# Nanobody substitutions at a helix-and-loop surface of a DUF4326 protein

A tryptophan on a helix, beside a long loop rich in glycine and proline, marks the site examined here on a DUF4326 domain-containing protein from Massilia. All structures and binding outcomes described were computed, not measured.

Target sequence: MTSTTTPQRVQLSRKKGWRMPPNTISVARPGKWGNPFSVLPELAPGTPAGRYIAMPTVEEAVAAYRLWLQIDPAGQQVAQQAHASLRGHDLACWCRPGTPCHAQVLIDLVNA

Starting nanobody: DVQLVESGGGLVQPGGSLRLSCVASGFFMIFYNLGWVRQAPGKGLEWVSDITSVGYTEYADSVKGRFAISRDNAKNTLYLQMNRLKPEDTAVYYCARHSLVPGGEDDSEPRIAGQGTQVTVSS

Co-folded model of the target and the binder:
Amino acid sequence: MTSTTTPQRVQLSRKKGWRMPPNTISVARPGKWGNPFSVLPELAPGTPAGRYIAMPTVEEAVAAYRLWLQIDPAGQQVAQQAHASLRGHDLACWCRPGTPCHAQVLIDLVNA
Amino acid sequence: DVQLVESGGGLVQPGGSLRLSCVASGFFMIFYNLGWVRQAPGKGLEWVSDITSVGYTEYADSVKGRFAISRDNAKNTLYLQMNRLKPEDTAVYYCARHSLVPGGEDDSEPRIAGQGTQVTVSS
Repeated sequence: MTSTTTPQRVQLSRKKGWRMPPNTISVARPGKWGNPFSVLPELAPGTPAGRYIAMPTVEEAVAAYRLWLQIDPAGQQVAQQAHASLRGHDLACWCRPGTPCHAQVLIDLVNA
Repeated sequence: DVQLVESGGGLVQPGGSLRLSCVASGFFMIFYNLGWVRQAPGKGLEWVSDITSVGYTEYADSVKGRFAISRDNAKNTLYLQMNRLKPEDTAVYYCARHSLVPGGEDDSEPRIAGQGTQVTVSS
């Protein structure tokens, strides 16, 4: 008997007793699945330009990630790897429920 | 395959100007931070300038006020306008794409993939 469920976002937590739910993979930074497009302090003057691509808003960072996975050859390689590794799993990230998050981009991509 | 093709170098007198171009293929520039580095004869690579995907620019102190980096994402082309050139600017100039590595890999070094373009500033 096979149960079908729609994979969901899971919020990571540092609270005592919290454990990763079964069938759940972290896609948070730092990690292979982290969003390279970020609003965080890489915008400070003198910040090295190489690790993250600064974006004006979280919405734009998530939109850039979605487009990059679709059209850029490097993004397409990540998308292929994501299909192989992430399909059928819940995906965990630090983002608050209901906010834009690259975890949802990955869920949509690999379970379509 | 990532390719970067630099052009626009040449021989110029001190005080002169050159405009370098770098045409990219194998990726879309709009997603990446880009930059220029140079290598003078017998020396290591020296950072010159960066431009972010959102247009912020930074320059090495030695070129600030004389060089201007710009990008044309529609043409997948990066530029370096070099004014008031000095003999010390003599070098092979390379354009570079900064790494776009999701997550925590320790690979912040810009990628150089082209042959560069020679700039020689001499009387």

Residues are numbered sequentially along each chain, without an antibody numbering scheme. All substitutions were in the binder, in or beside its three recognition loops (CDR1 to CDR3).

## CDR1 and CDR3 at the target helix and loop

Phe28His + Asn33Ile, both in CDR1, was predicted to impair binding relative to the starting design. Phe28 had rested against target Ile71, and Asn33 had hydrogen-bonded to the backbone of target Ala49. An isoleucine side chain cannot make that bond, but the variant could not be placed reliably, so the cause remained uncertain.

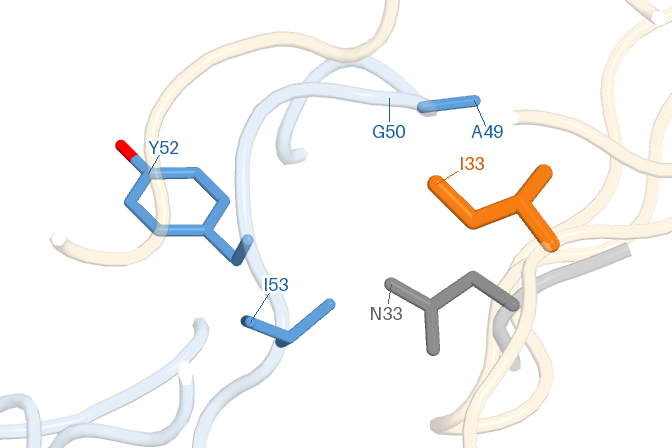
Asn33Ile, with the old side chain in gray, the new one in orange, and target Ala49, Gly50, Tyr52 and Ile53 in blue. The close-ups each come from a single predicted structure, whose polar contacts are dashed; the text goes by what most predictions agree on, which may be fewer bonds.

Tyr32Leu + Gly103Met + Glu105Trp was strongly disfavored by the calculation. Tyr32 had hydrogen-bonded to target Trp68 and Asp72, whereas the two CDR3 residues only grazed the surface. No dependable complex emerged; the missing hydroxyl or the added bulk might have been responsible.

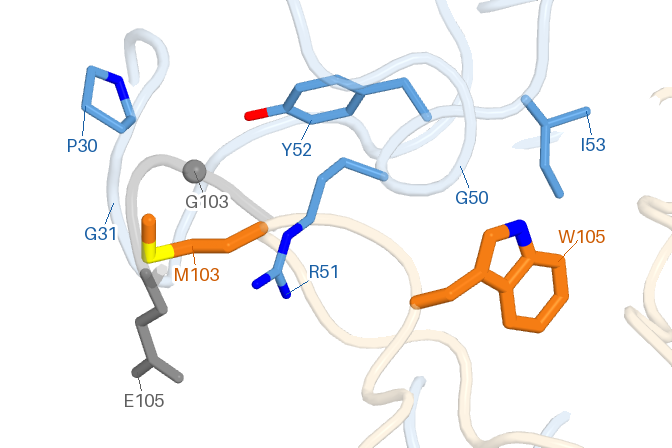
Gly103Met + Glu105Trp near target Pro30, Gly31, Arg51 and Tyr52.

With Asn33Asp + Gly103Asn, predicted binding was essentially unchanged. Asp33 exchanged the bond to target Ala49 for a salt bridge with Arg51, while binder position 103 stayed peripheral. Lost contacts with target Leu43 and Gly50 may have offset the new charge pair, and the starting design was retained.

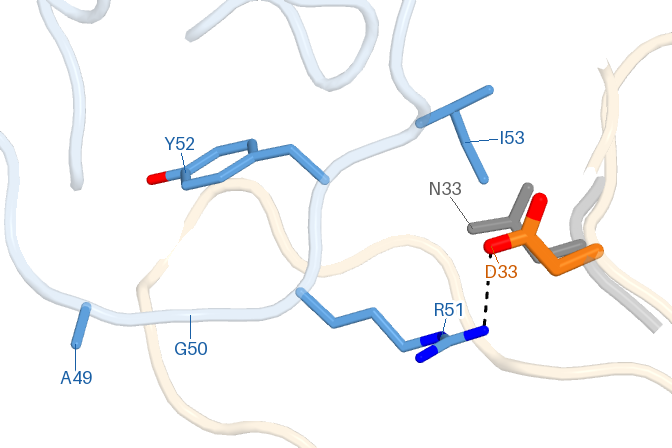
Asn33Asp beside target Ala49, Arg51 and Ile53.

Phe31Ala + Tyr32Leu gave a much poorer predicted binder. The Phe31 ring had nestled among target Phe37, Leu67, Trp68, Ile71 and Asp72, a largely hydrophobic pocket. The variant's position was unresolved, but alanine would probably leave this pocket unfilled, and leucine could not replace the hydrogen bonds of Tyr32.

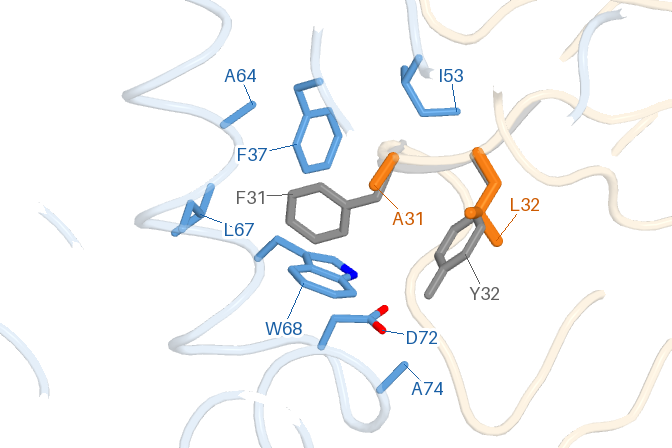
Phe31Ala + Tyr32Leu, laid onto the earlier pose, with target Phe37, Leu67, Trp68 and Asp72.

Phe27Tyr + Ser99Tyr reduced predicted binding. Phe27 had only brushed target Asp72 and Pro73, as Ser99 had target Gly50 and Arg51. The variant lacked a reliable placement, and these marginal contacts did not explain the loss.

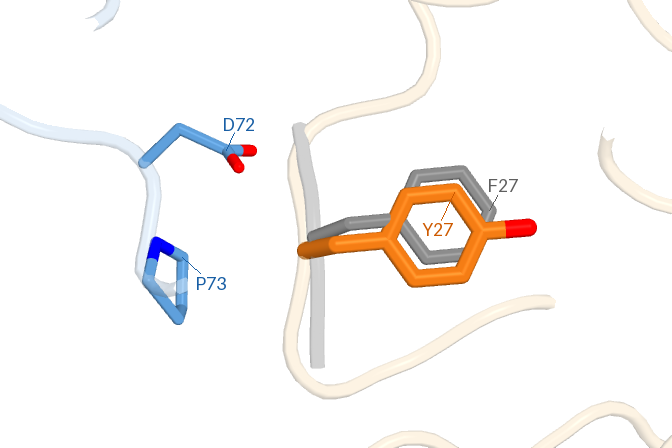
Phe27Tyr beside target Asp72 and Pro73.

## The CDR2 and CDR3 flanks and the helical pocket

Ser53Pro + Gly104Leu was predicted to improve binding and became the best design so far. In CDR2, Pro53 settled against target Ile53, which serine had scarcely reached. In CDR3, Leu104 gave up glycine's backbone hydrogen bond to target Arg51 and met Ala74 and Gln77. The binder shifted, bringing its Val101 against target Trp68 and Val78, while its Asn33 lost the bond to target Ala49. Added nonpolar contact plausibly outweighed the lost bonds.

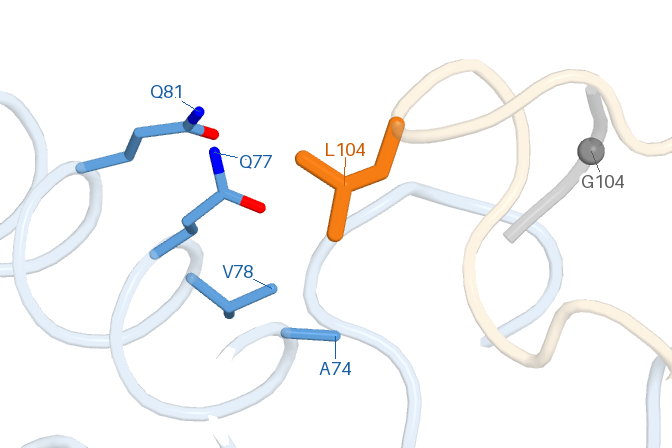
Gly104Leu, with the old binder laid onto the new pose, near target Ala74, Gln77 and Val78.

Adding Gly26Arg + Phe31Leu + Glu58Val to that design greatly reduced predicted binding. It removed both the aromatic ring in the pocket and the Glu58 carboxylate that had bonded to the backbone of target Gly46. Either could have mattered, although no trustworthy arrangement was obtained. Gly26 had made little contact.

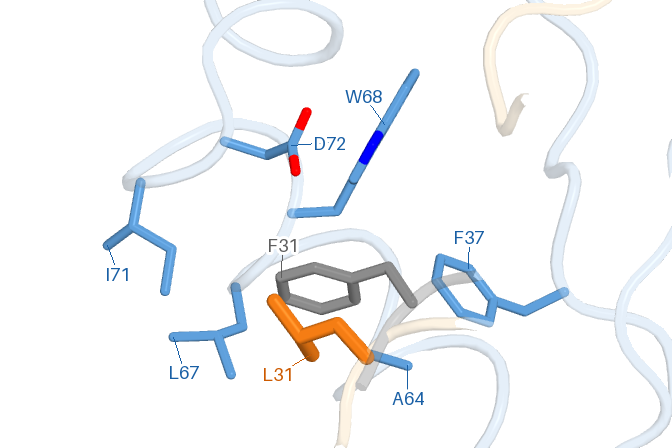
Phe31Leu among target Phe37, Leu67, Trp68 and Ile71.

Thr52Val + Val54Ile + Leu104Ile was favored by the calculation, and all three substitutions were carried forward. Val52 engaged target Leu43 and Ile54 reached target Pro56, where their predecessors had hardly touched the loop. Ile104 lay against target Gln77 and Val78. Binder Trp47 also gained contact with the loop, and binder Asp50 bonded to the backbone of target Ala49. A more hydrophobic CDR2 appeared to suit this surface, though no substitution was isolated.

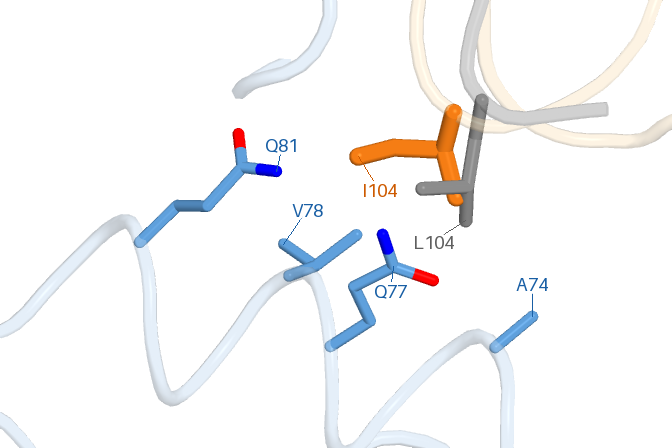
Leu104Ile beside target Ala74, Gln77, Val78 and Gln81.

Phe28His + Tyr32Ala was a poorer predicted binder than the best design so far. His28 preserved the phenylalanine's contacts and added a hydrogen bond to the backbone of target Ile71. Ala32, however, lost the bonds to target Trp68 and Asp72. That loss seemed the likelier cause, although both designs containing His28 were disfavored.

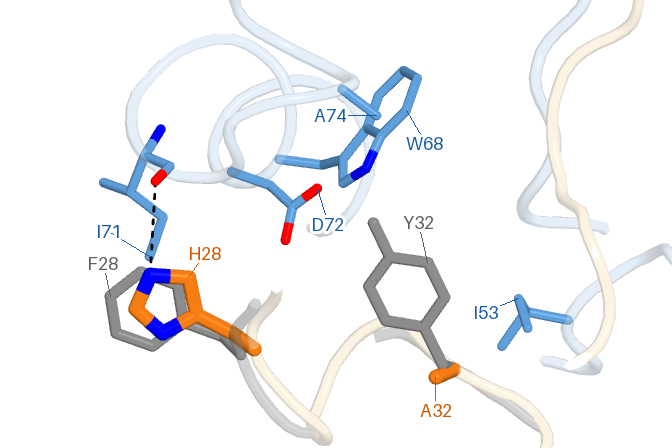
Phe28His + Tyr32Ala near target Trp68, Ile71 and Asp72.

Tyr56Ile + Val101Pro improved predicted binding, and the pair was kept. In CDR2, Ile56 pressed against target Leu43, which tyrosine had by then only skimmed. In CDR3, position 101 moved from target Lys32, Trp68 and Val78 to Pro36, Arg51 and Tyr52. Binder Ile104 now met target Lys32 and Pro36, and the backbone of binder Glu105 bonded to target Arg51, although some contact with Ile53 was lost. Proline may have stabilized a CDR3 shape that fitted around the arginine.

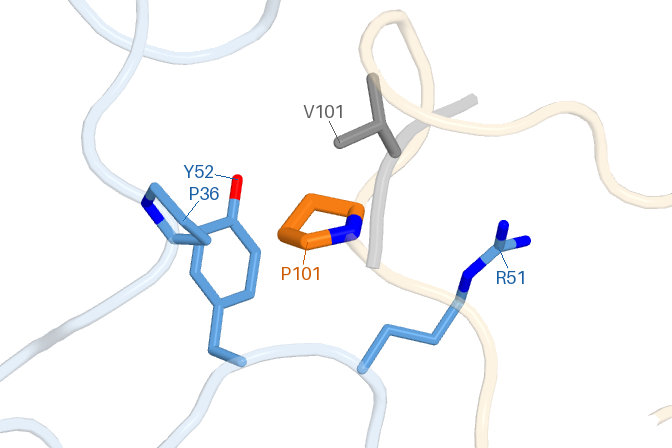
Val101Pro, with the old binder laid onto the new pose, beside target Pro36, Arg51 and Tyr52.

## The pocket and target Arg51

Phe31Leu + Asp107Gln was predicted to impair binding severely. Leu31 still touched target Phe37 and Trp68 but no longer reached Leu67, Ile71 or Asp72. Neutral Gln107 in CDR3 lost the aspartate's salt bridge to target Arg51, and the binder shifted, shedding other loop contacts. Two anchors were probably compromised together.

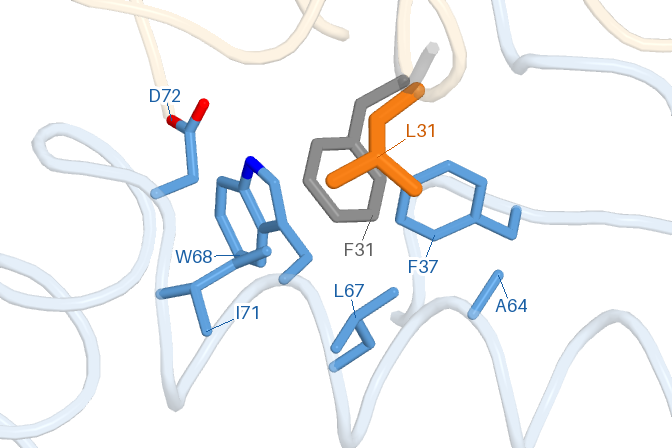
Phe31Leu with target Phe37, Leu67, Trp68, Ile71 and Asp72.

Phe31His + Glu58Arg + Asp107Thr was heavily disfavored by the calculation. It replaced the pocket phenylalanine with a polar ring, reversed the charge beside target Gly46 and removed the acidic partner of target Arg51. Each was a plausible cost, but the modelled complex was too uncertain to separate them.

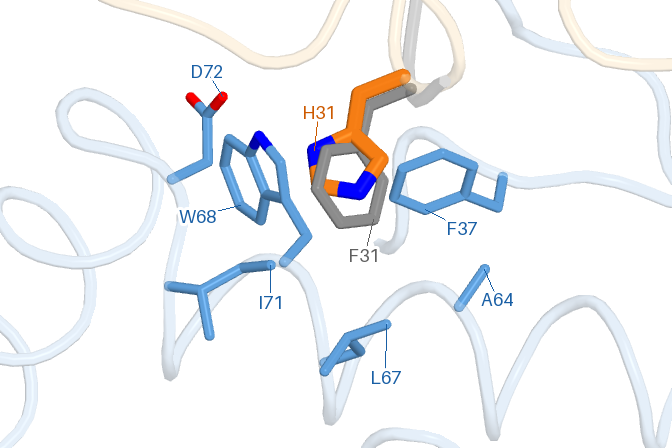
Phe31His, laid onto the earlier pose, among target Phe37, Leu67, Trp68 and Ile71.

## CDR2 and CDR3 along the target loops

Ile54Met + Thr57Val left predicted binding about the same and was not adopted. Met54 kept the contacts with target Ala54 and Pro56 and added Met55, while neither residue at binder position 57 held a steady contact. This edge apparently accepted either hydrophobic side chain.

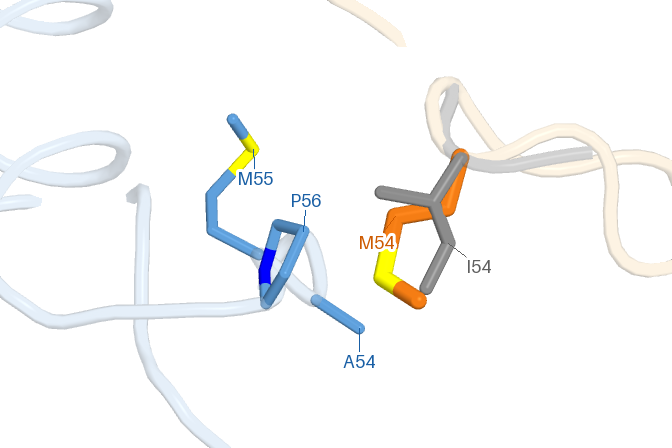
Ile54Met against target Ala54, Met55 and Pro56.

Ile56Tyr + Ile104Ala produced a far poorer predicted binder. Tyr56 lost touch with target Leu43, and Ala104 with target Lys32 and Pro36. Binder Asn33 also lost its hydrogen bonds to the backbone of target Gly50 and Tyr52, suggesting that the flanking contacts helped seat the center of the interface.

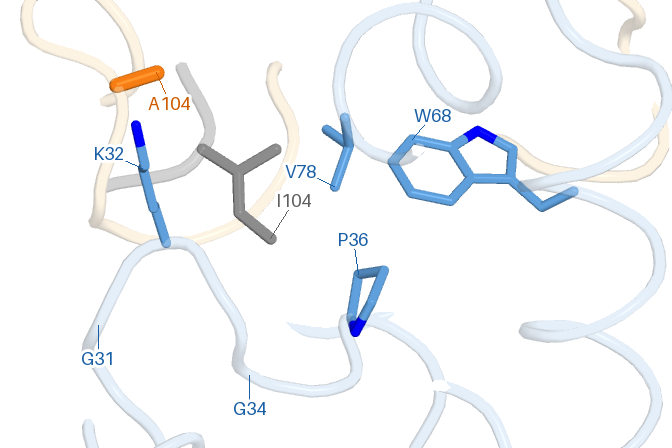
Ile104Ala near target Lys32, Pro36, Trp68 and Val78.

With Val52Asp + Leu100Pro, predicted binding was sharply reduced. Asp52 left target Leu43, an unsuitable partner for a charge. Leu100 had touched target Trp68 and bonded through its backbone to target Arg51; Pro100 did neither, perhaps because its ring constrained the backbone. Binder Trp47 and Asn33 lost loop contacts as well.

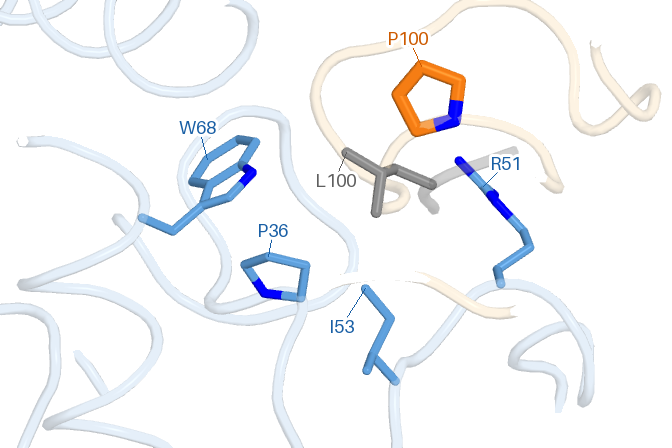
Leu100Pro with target Pro36, Arg51, Ile53 and Trp68.

Glu58Lys + Ile104Leu was neither favored nor disfavored by the calculation and was not kept. Lys58 traded the bond to target Gly46 for bonds to the backbone of Ala44 and Thr47, and lay along Leu43, Pro48 and Ala49. Leu104 retained the isoleucine's partners. Backbone offers both hydrogen-bond donors and acceptors, which may explain why either charge was tolerated.

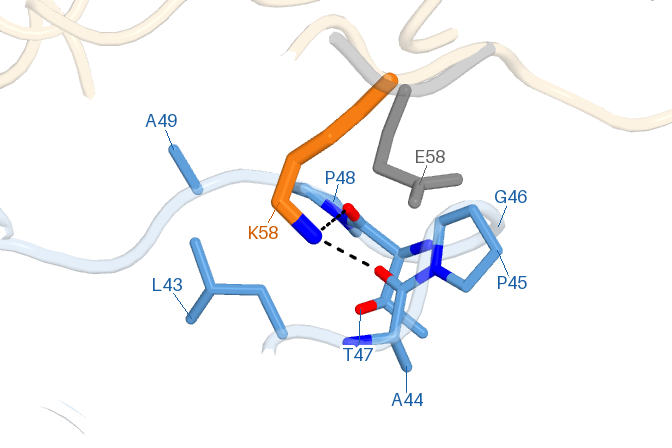
Glu58Lys along target Leu43 through Ala49.

Leu100Ile + Ile104Ala was predicted to impair binding greatly. Ile100 gained contact with target Pro36 and Ile53, but the backbone bonds from binder positions 100 and 105 to target Arg51 disappeared. Ala104 again made no lasting contact. Both alanine-104 designs thus pointed to a need for bulk there, although neither tested that substitution alone.

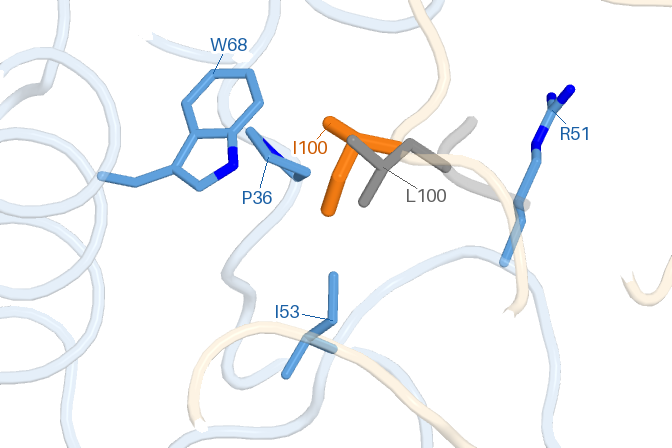
Leu100Ile among target Pro36, Arg51, Ile53 and Trp68.

## The whole interface

The best design overall carried Thr52Val + Ser53Pro + Val54Ile + Tyr56Ile + Val101Pro + Gly104Ile. It was a far better predicted binder than the starting nanobody, and its interface was modelled with confidence.

Final sequence: DVQLVESGGGLVQPGGSLRLSCVASGFFMIFYNLGWVRQAPGKGLEWVSDIVPIGITEYADSVKGRFAISRDNAKNTLYLQMNRLKPEDTAVYYCARHSLPPGIEDDSEPRIAGQGTQVTVSS

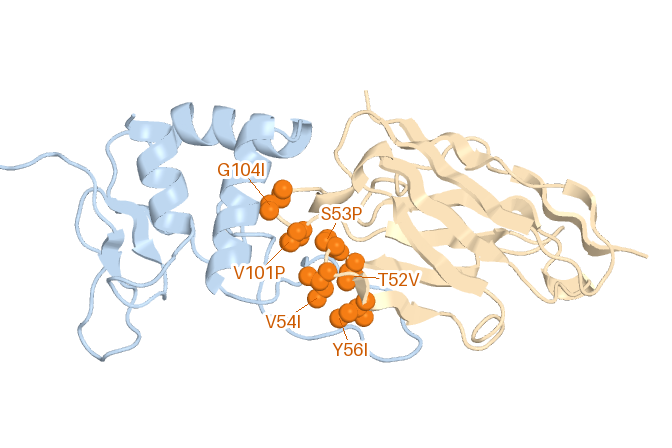
The final complex, with the target in pale blue, the binder in pale orange and side chains that differ from the start as orange spheres.

At the target helix, the predictions favored an aromatic CDR1, with Phe28 against target Ile71, Phe31 in the hydrophobic pocket and Tyr32 bonded to target Trp68 and Asp72. In CDR2 they favored nonpolar residues at 52, 53, 54 and 56, covering target Leu43, Ile53 and Pro56. Polar side chains at binder positions 33, 50 and 58 paired with the target's loop backbone. In CDR3 they favored Leu100, Pro101 and Asp107 around target Arg51, with isoleucine or leucine at 104.

Because substitutions came in combination, individual costs remain inferences. The predictions nevertheless argued against replacing the CDR1 aromatics, placing a charge at 52, shrinking 104 to alanine, or disturbing the backbone bonds and salt bridge to target Arg51.